Designing an antibody Fv against a Corynebacterium DUF6968 protein

The target is a DUF6968 domain-containing protein from Corynebacterium: MAFIETPVLQRVLQKLDGSSIEILVSAPVLEGQDWFTNWSIKGLEDGDVNLSSGGIDSMQSMMFALSAIGDRIAAEQQELLFMGSESLQLLRTAPPIEPDLWSASVQAPTA

The starting Fv, with heavy (HC) and light (LC) chains each numbered sequentially: VH: QVQLVQSGAEVKKPGASVKVSCKASGYTSRYILFHWVRQAPGQGLEWMGYIFYLNGFTKYNEKFRGKATMTSDTSASTAYMELSSLRSDDTAVYYCARDANQGTSFAYWGQGTTVTVSS VL: DIVMTQSPSTLSASVGDRVTITCKASQDVDDFFAWYQQKPGKAPKLLISDNNKLQSGVPSRFSGSGSGTEFTLTISSLQPDDFATYFCQQYFGHLGTFGQGTKLEIK

Predicted complex (target, then binder):
Amino acid sequence: MAFIETPVLQRVLQKLDGSSIEILVSAPVLEGQDWFTNWSIKGLEDGDVNLSSGGIDSMQSMMFALSAIGDRIAAEQQELLFMGSESLQLLRTAPPIEPDLWSASVQAPTA
Amino acid sequence: QVQLVQSGAEVKKPGASVKVSCKASGYTSRYILFHWVRQAPGQGLEWMGYIFYLNGFTKYNEKFRGKATMTSDTSASTAYMELSSLRSDDTAVYYCARDANQGTSFAYWGQGTTVTVSS
Amino acid sequence: DIVMTQSPSTLSASVGDRVTITCKASQDVDDFFAWYQQKPGKAPKLLISDNNKLQSGVPSRFSGSGSGTEFTLTISSLQPDDFATYFCQQYFGHLGTFGQGTKLEIK
């Protein structure tokens, strides 16, 4: 059984050597009292990452998964491209505006 | 060279609380979860739960819900676990642990914090 | 919840023996499976991750095998340093659960 059986979100990033990093996210699933979103990053130099992000509902679980992915990709030392751009357009955990609140941000070109 | 350094041993009376710290150092930018594991004297390893360091999400083993409270301080690279309403059967070694960057197997362990609850 | 059943609880063996320790998961955990060694007074040490991936610095006499619901740790030629307690762990999804442990004793 694959960790990600049926992804609901996917993104491909490119390394400068032409090889790829693949991000896969599955649908959130209720487990006990919390929701969990499985996600994978394949093709990293140190090997694949397979983790699960929990949340109080499906939306929070997905938001935490997306920011965890962005934060993990940002820790990579190598240059990565999304559709030829250095702007990867991934959600990032951001400094909180108020204490005890979680914040996240993303920057993307305007349409 | 990830290292997890825990706070020192504690001796407490029943009814008190204790807060154990786990400070990460070294190459830590890729680790997302802090796990806590209990080992009572002469017994096996018992997973207590985790905290997702950057967003504060916690998942508890049902056995420890209400007994343990896990928090983190991202500015100090430190995770905390507080045990409340201590009883003699809370006497144990408490470990923090983290995965390598590939999953939830625990590649890095703190040295353990012995909590002794006696009257 | 996934239950890990580890056997035997205690294993007596001599230096040079080939020993096996088995863990059974209550449901399929794929290859998300690890083995730990623990000596008295010390934190556990990760030996094998992802079923059969030997960790850096762990002697090659240790190996992991199995899949899905049944996993085996094998020590091909027991050394004095190997007398310890061994724990299995599954980490399928977000929960990490341990087997109850196997104490490996000198015969």

All structures and binding effects here are computed; none of these antibodies has been made or assayed.

What happens with HC R30->K, HC K59->N, LC D30->A and LC F32->I?

Prediction: Computed binding goes down sharply. In the parent, the best design so far, HC R30 forms salt bridges with target D46 and E76, HC K59 lies against target F36, and LC F32 meets target F3 and N50. The variant cannot be placed reliably, so the cause is unclear.

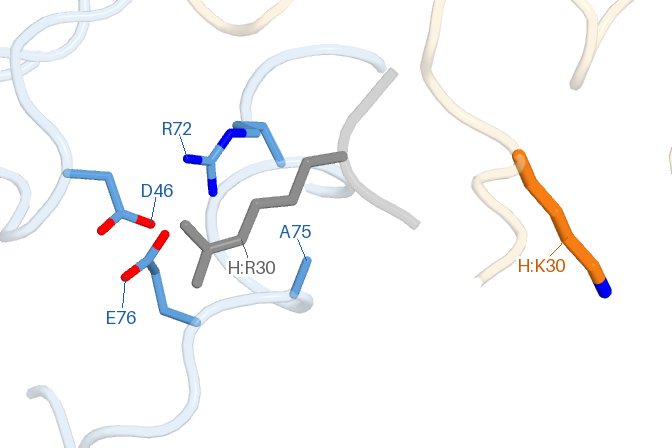
HC R30->K overlaid on the parent's pose, with the old side chain gray, the new one orange, and target D46, R72 and E76 blue. Each close-up shows one of several predicted models, with close polar atoms joined by dashes; a bond that most other predictions lack is treated as absent in the text.

How do HC S29->W, HC F57->T, LC F32->V and LC H94->L fare?

Prediction: They are computed to be highly unfavorable. The parent's HC F57, in CDR-H2, covers target D34, F36, G54, G55 and F64, while LC H94 hydrogen-bonds to target E31. Threonine probably covers less and leucine's side chain cannot hydrogen-bond, but no dependable structure confirms either explanation.

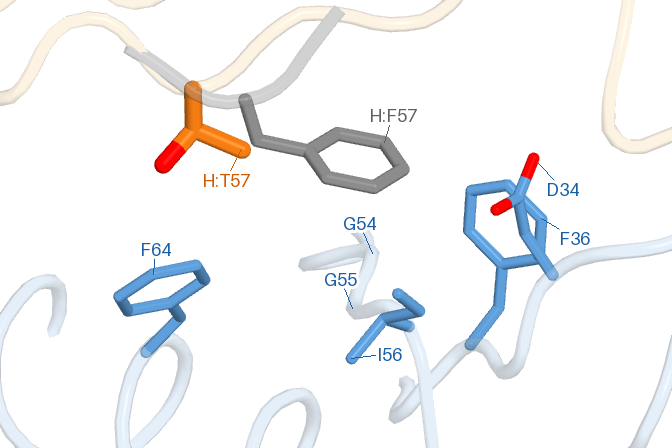
HC F57->T on the parent's pose, beside target D34, F36 and F64.

What about HC Y50->I with HC L54->D, both in CDR-H2?

Prediction: The pair is predicted to destabilize the complex greatly, leaving its geometry uncertain. HC Y50 only grazes the target, but HC L54 rests against target D71, which might repel an aspartate.

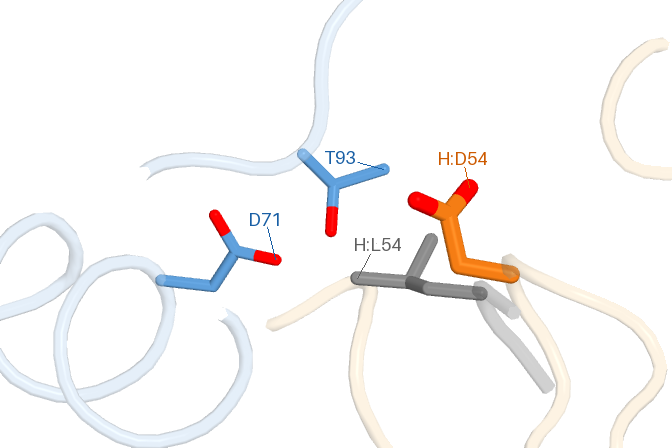
HC L54->D on the parent's pose, near target D71 and T93.

What is the effect of HC F57->N with LC F32->Q?

Prediction: Computed binding goes down. HC N57 keeps target F64 and hydrogen-bonds to the target G54 backbone, but covers less surface, and LC Q32 merely brushes target F3. The antibody shifts and gains hydrogen bonds elsewhere, which apparently do not make up for the lost rings.

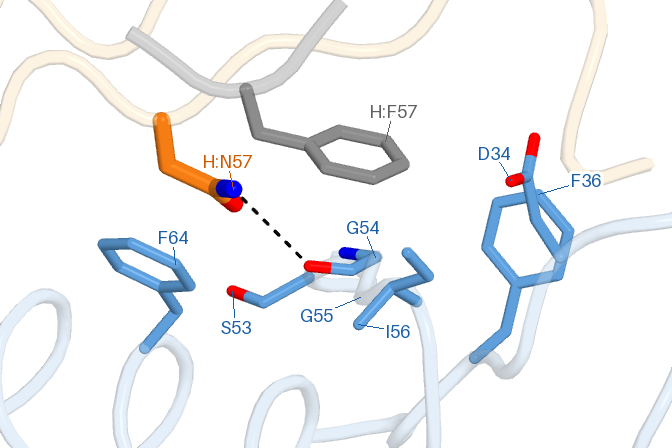
HC F57->N with target F36, G54 and F64.

What follows from HC I32->L, HC Y50->W, HC Q102->L and LC F92->W?

Prediction: The set is computed to be very unfavorable. Leucine cannot reproduce the hydrogen bond from HC Q102 to the target D46 backbone. The other positions have little or no target contact, and without a trustworthy model their part is unknown.

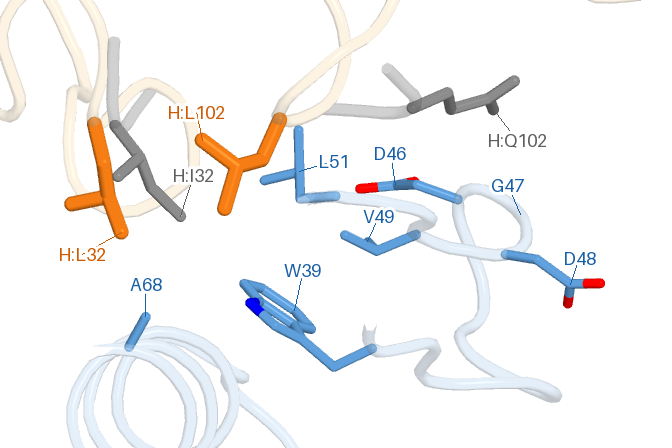
HC Q102->L and HC I32->L on the parent's pose, with target W39, D46 and L51.

How does HC F52->L with LC H94->N compare?

Prediction: Computed binding drops steeply, and no clear binding position emerges. The parent's HC F52 sits against target S53 and A68, and LC H94 against target E31 and F36. Smaller side chains may fill these sites poorly.

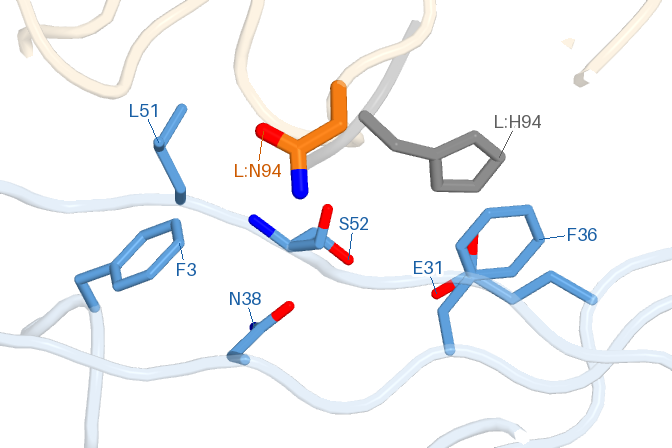
LC H94->N on the parent's pose, near target E31, F36 and S52.

What do HC Q102->T, HC T104->P, LC G93->S and LC G96->F do?

Prediction: They are predicted to stabilize the complex greatly, and this variant becomes the parent. In CDR-H3, HC T102 trades the bond to target D46 for a backbone-to-backbone hydrogen bond with target N50. HC P104 lies against target L51, where threonine had no lasting contact. In CDR-L3, LC S93 skims target E31 and LC F96 has no steady target partner. Threonine and proline may shape CDR-H3 to suit the target's strand, though no change is isolated.

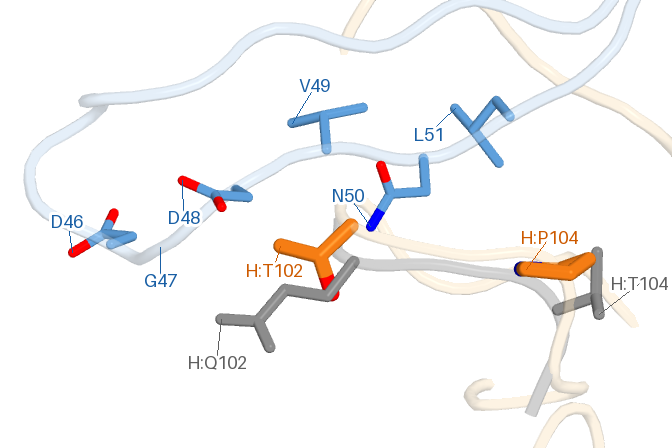
HC Q102->T and HC T104->P with target D46, N50 and L51.

What happens with HC Y31->M, HC G103->I, LC D30->L and LC S93->K?

Prediction: Computed binding falls. LC K93 gains a salt bridge to target E31, while LC L30 touches target M1 and A2 but loses aspartate's hydrogen bond. The bonds from HC T102 to target N50 and LC H94 to target S52 also vanish, perhaps outweighing the gains.

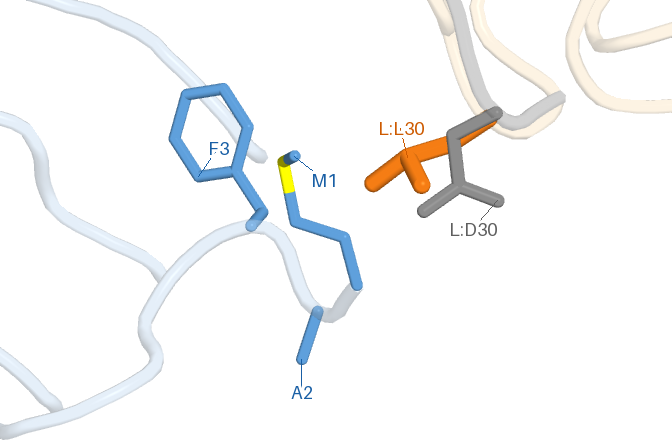
LC D30->L near target M1, A2 and F3, with the parent overlaid on the variant's pose.

How do HC Y31->A, HC G103->N, HC P104->F and LC L95->P fare?

Prediction: Strong destabilization is predicted. Replacing HC P104 may spoil its fit against target L51, but the variant's placement is too uncertain to tell.

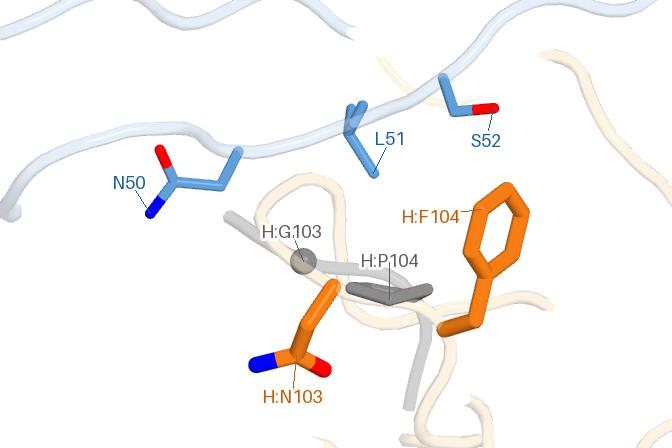
HC P104->F and HC G103->N on the parent's pose, with target N50, L51 and S52.

What about HC G103->N alone?

Prediction: Computed binding goes up, and the change is kept. Like glycine, asparagine only grazes target N50 and L51, so its own contacts do not explain the gain. The effect may be indirect, since HC N55 now reaches target W102 and HC F57 reaches target F36.

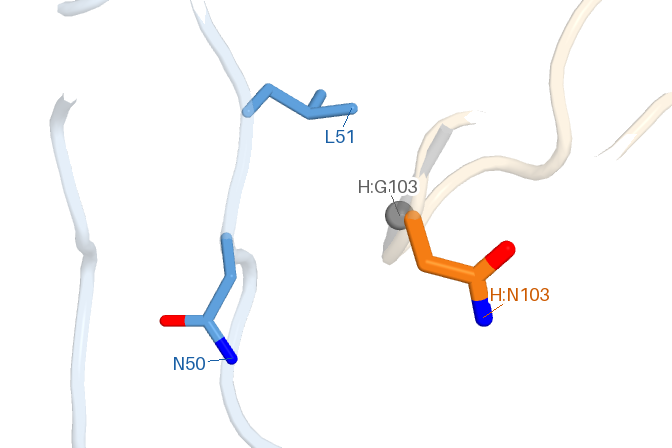
HC G103->N beside target N50 and L51.

What do HC Y31->A and LC L95->P do on this parent?

Prediction: They are computed to be unfavorable. HC Y31, in CDR-H1, now lies against target W39 and L51, whereas alanine reaches only target A68. LC P95 loses a faint contact with target E31, and neighboring LC H94 loses its bond to target S52. The earlier variant that also carries HC P104->F fares worse still, suggesting that HC P104 matters too.

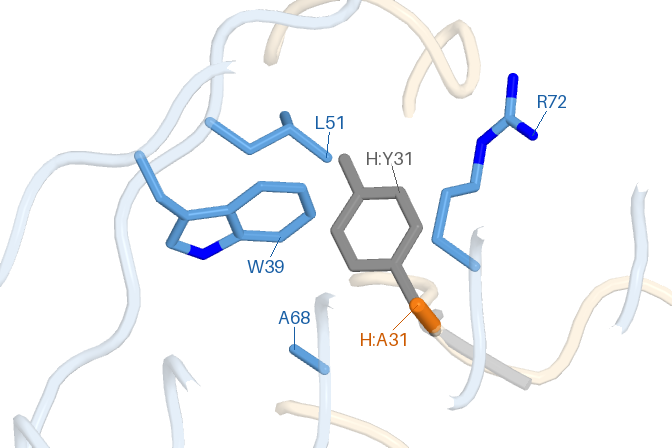
HC Y31->A with target W39, L51 and A68.

What is the effect of HC Y31->R, HC N55->D, LC F32->M and LC S93->T?

Prediction: Computed binding goes down by a wide margin. Each position keeps its partners, so contacts alone give no reason. One possibility is the cost of placing charges against nonpolar surfaces: HC R31 on target W39 and L51, and HC D55 on target F64 and W102.

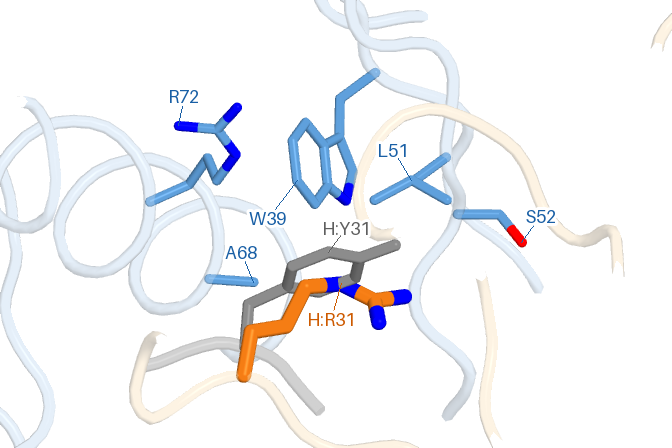
HC Y31->R with target W39, L51 and R72.

What follows from HC R30->W, HC F57->Y, HC K59->N and HC N103->W?

Prediction: These changes are predicted to destabilize the complex. HC Y57 gains a hydrogen bond to target D34, but HC N59 gives up lysine's salt bridge to that residue. The tryptophans add contacts with target A75 and F3, while packing against target W39, L51 and W102 is lost elsewhere, apparently a poor exchange.

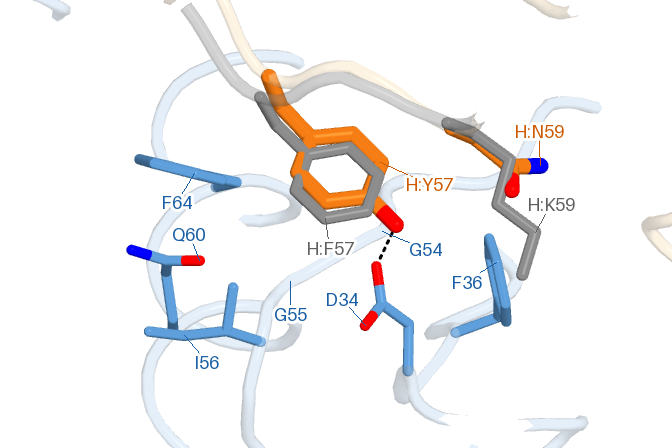
HC F57->Y and HC K59->N with target D34, F36 and F64.

How does HC R30->L with HC F52->Y compare?

Prediction: Computed binding is essentially unchanged, so the parent stays. HC L30 removes a positive charge near target R92 but loosens contact with target D71. HC Y52 hydrogen-bonds to that aspartate in place of phenylalanine's contact with target A68. These effects may cancel.

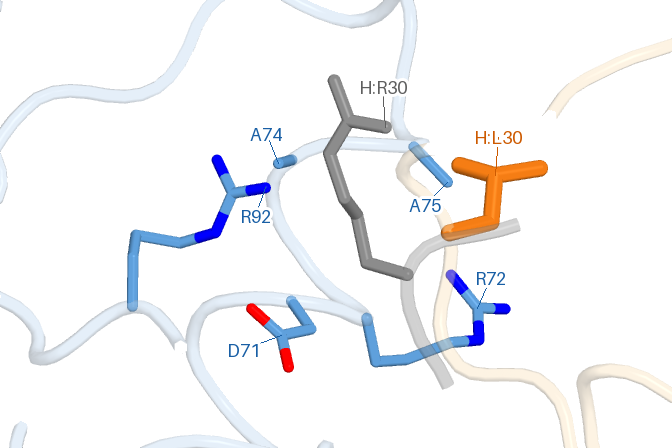
HC R30->L with target D71, A75 and R92.

What happens with HC L54->G and HC D99->N?

Prediction: The pair is computed to be favorable and is carried forward. HC G54 only brushes target T93, where leucine is packed, and HC N99, like aspartate, hardly meets target L51. HC R30 now lies against target T93, clear of target R92, and HC Y31 trades target W39 for D71 and R72. Glycine may make room for this rearrangement, or removing the charge at HC 99 may help.

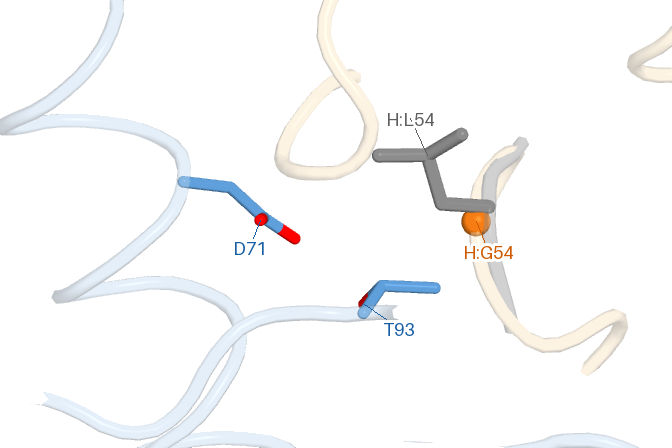
HC L54->G near target D71 and T93.

What about HC F57->L alone?

Prediction: Computed binding goes down sharply. Leucine still touches target G54 and G55 but no longer reaches target D34 or F64. A nonpolar side chain alone seems insufficient where a broad, flat ring spans the patch.

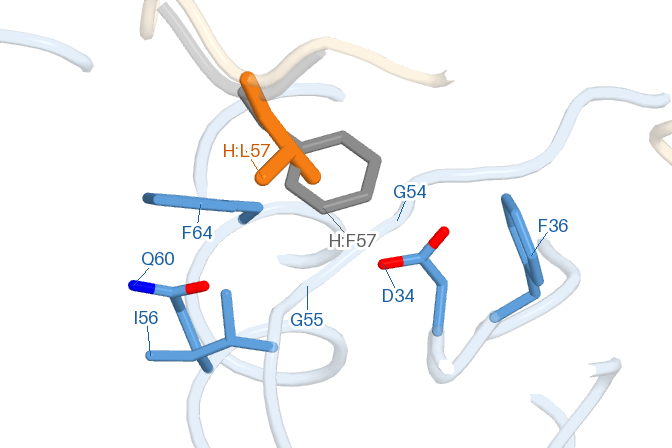
HC F57->L with target D34, G54, G55 and F64.

The best design carries HC L54->G, D99->N, Q102->T, G103->N and T104->P, plus LC G93->S and G96->F, and its computed binding is far above the start's: VH: QVQLVQSGAEVKKPGASVKVSCKASGYTSRYILFHWVRQAPGQGLEWMGYIFYGNGFTKYNEKFRGKATMTSDTSASTAYMELSSLRSDDTAVYYCARNANTNPSFAYWGQGTTVTVSS VL: DIVMTQSPSTLSASVGDRVTITCKASQDVDDFFAWYQQKPGKAPKLLISDNNKLQSGVPSRFSGSGSGTEFTLTISSLQPDDFATYFCQQYFSHLFTFGQGTKLEIK

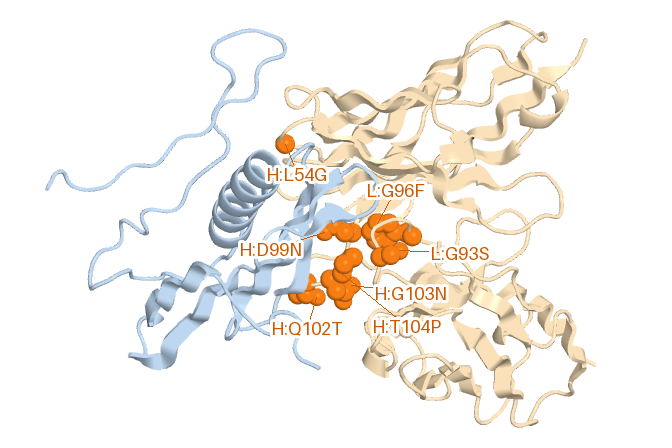
The final complex, with the target pale blue, the binder pale orange and changed side chains as orange spheres.

The predictions favor aromatic side chains over this target's nonpolar patches. The clearest case is phenylalanine at HC 57, spanning target D34, G54, G55 and F64. Combined changes give less direct support to HC Y31 on target L51 and A68, HC F52 on target F64 and A68, and LC F32 on target F3. The favored polar partners are HC K59, salt-bridged to target D34, and LC H94, hydrogen-bonded to target E31 and S52.

In CDR-H3, the predictions favor threonine, asparagine and proline at HC 102 to 104, along target V49 to L51, and they favor neutral HC N99 together with small HC G54 in CDR-H2. They argue against shrinking the interface rings and, more tentatively, against charges at HC 31, 54 and 55 or bulky residues at HC 103 and 104. An added hydrogen bond or salt bridge is not enough to raise computed binding in variants that sacrifice established packing or backbone pairing.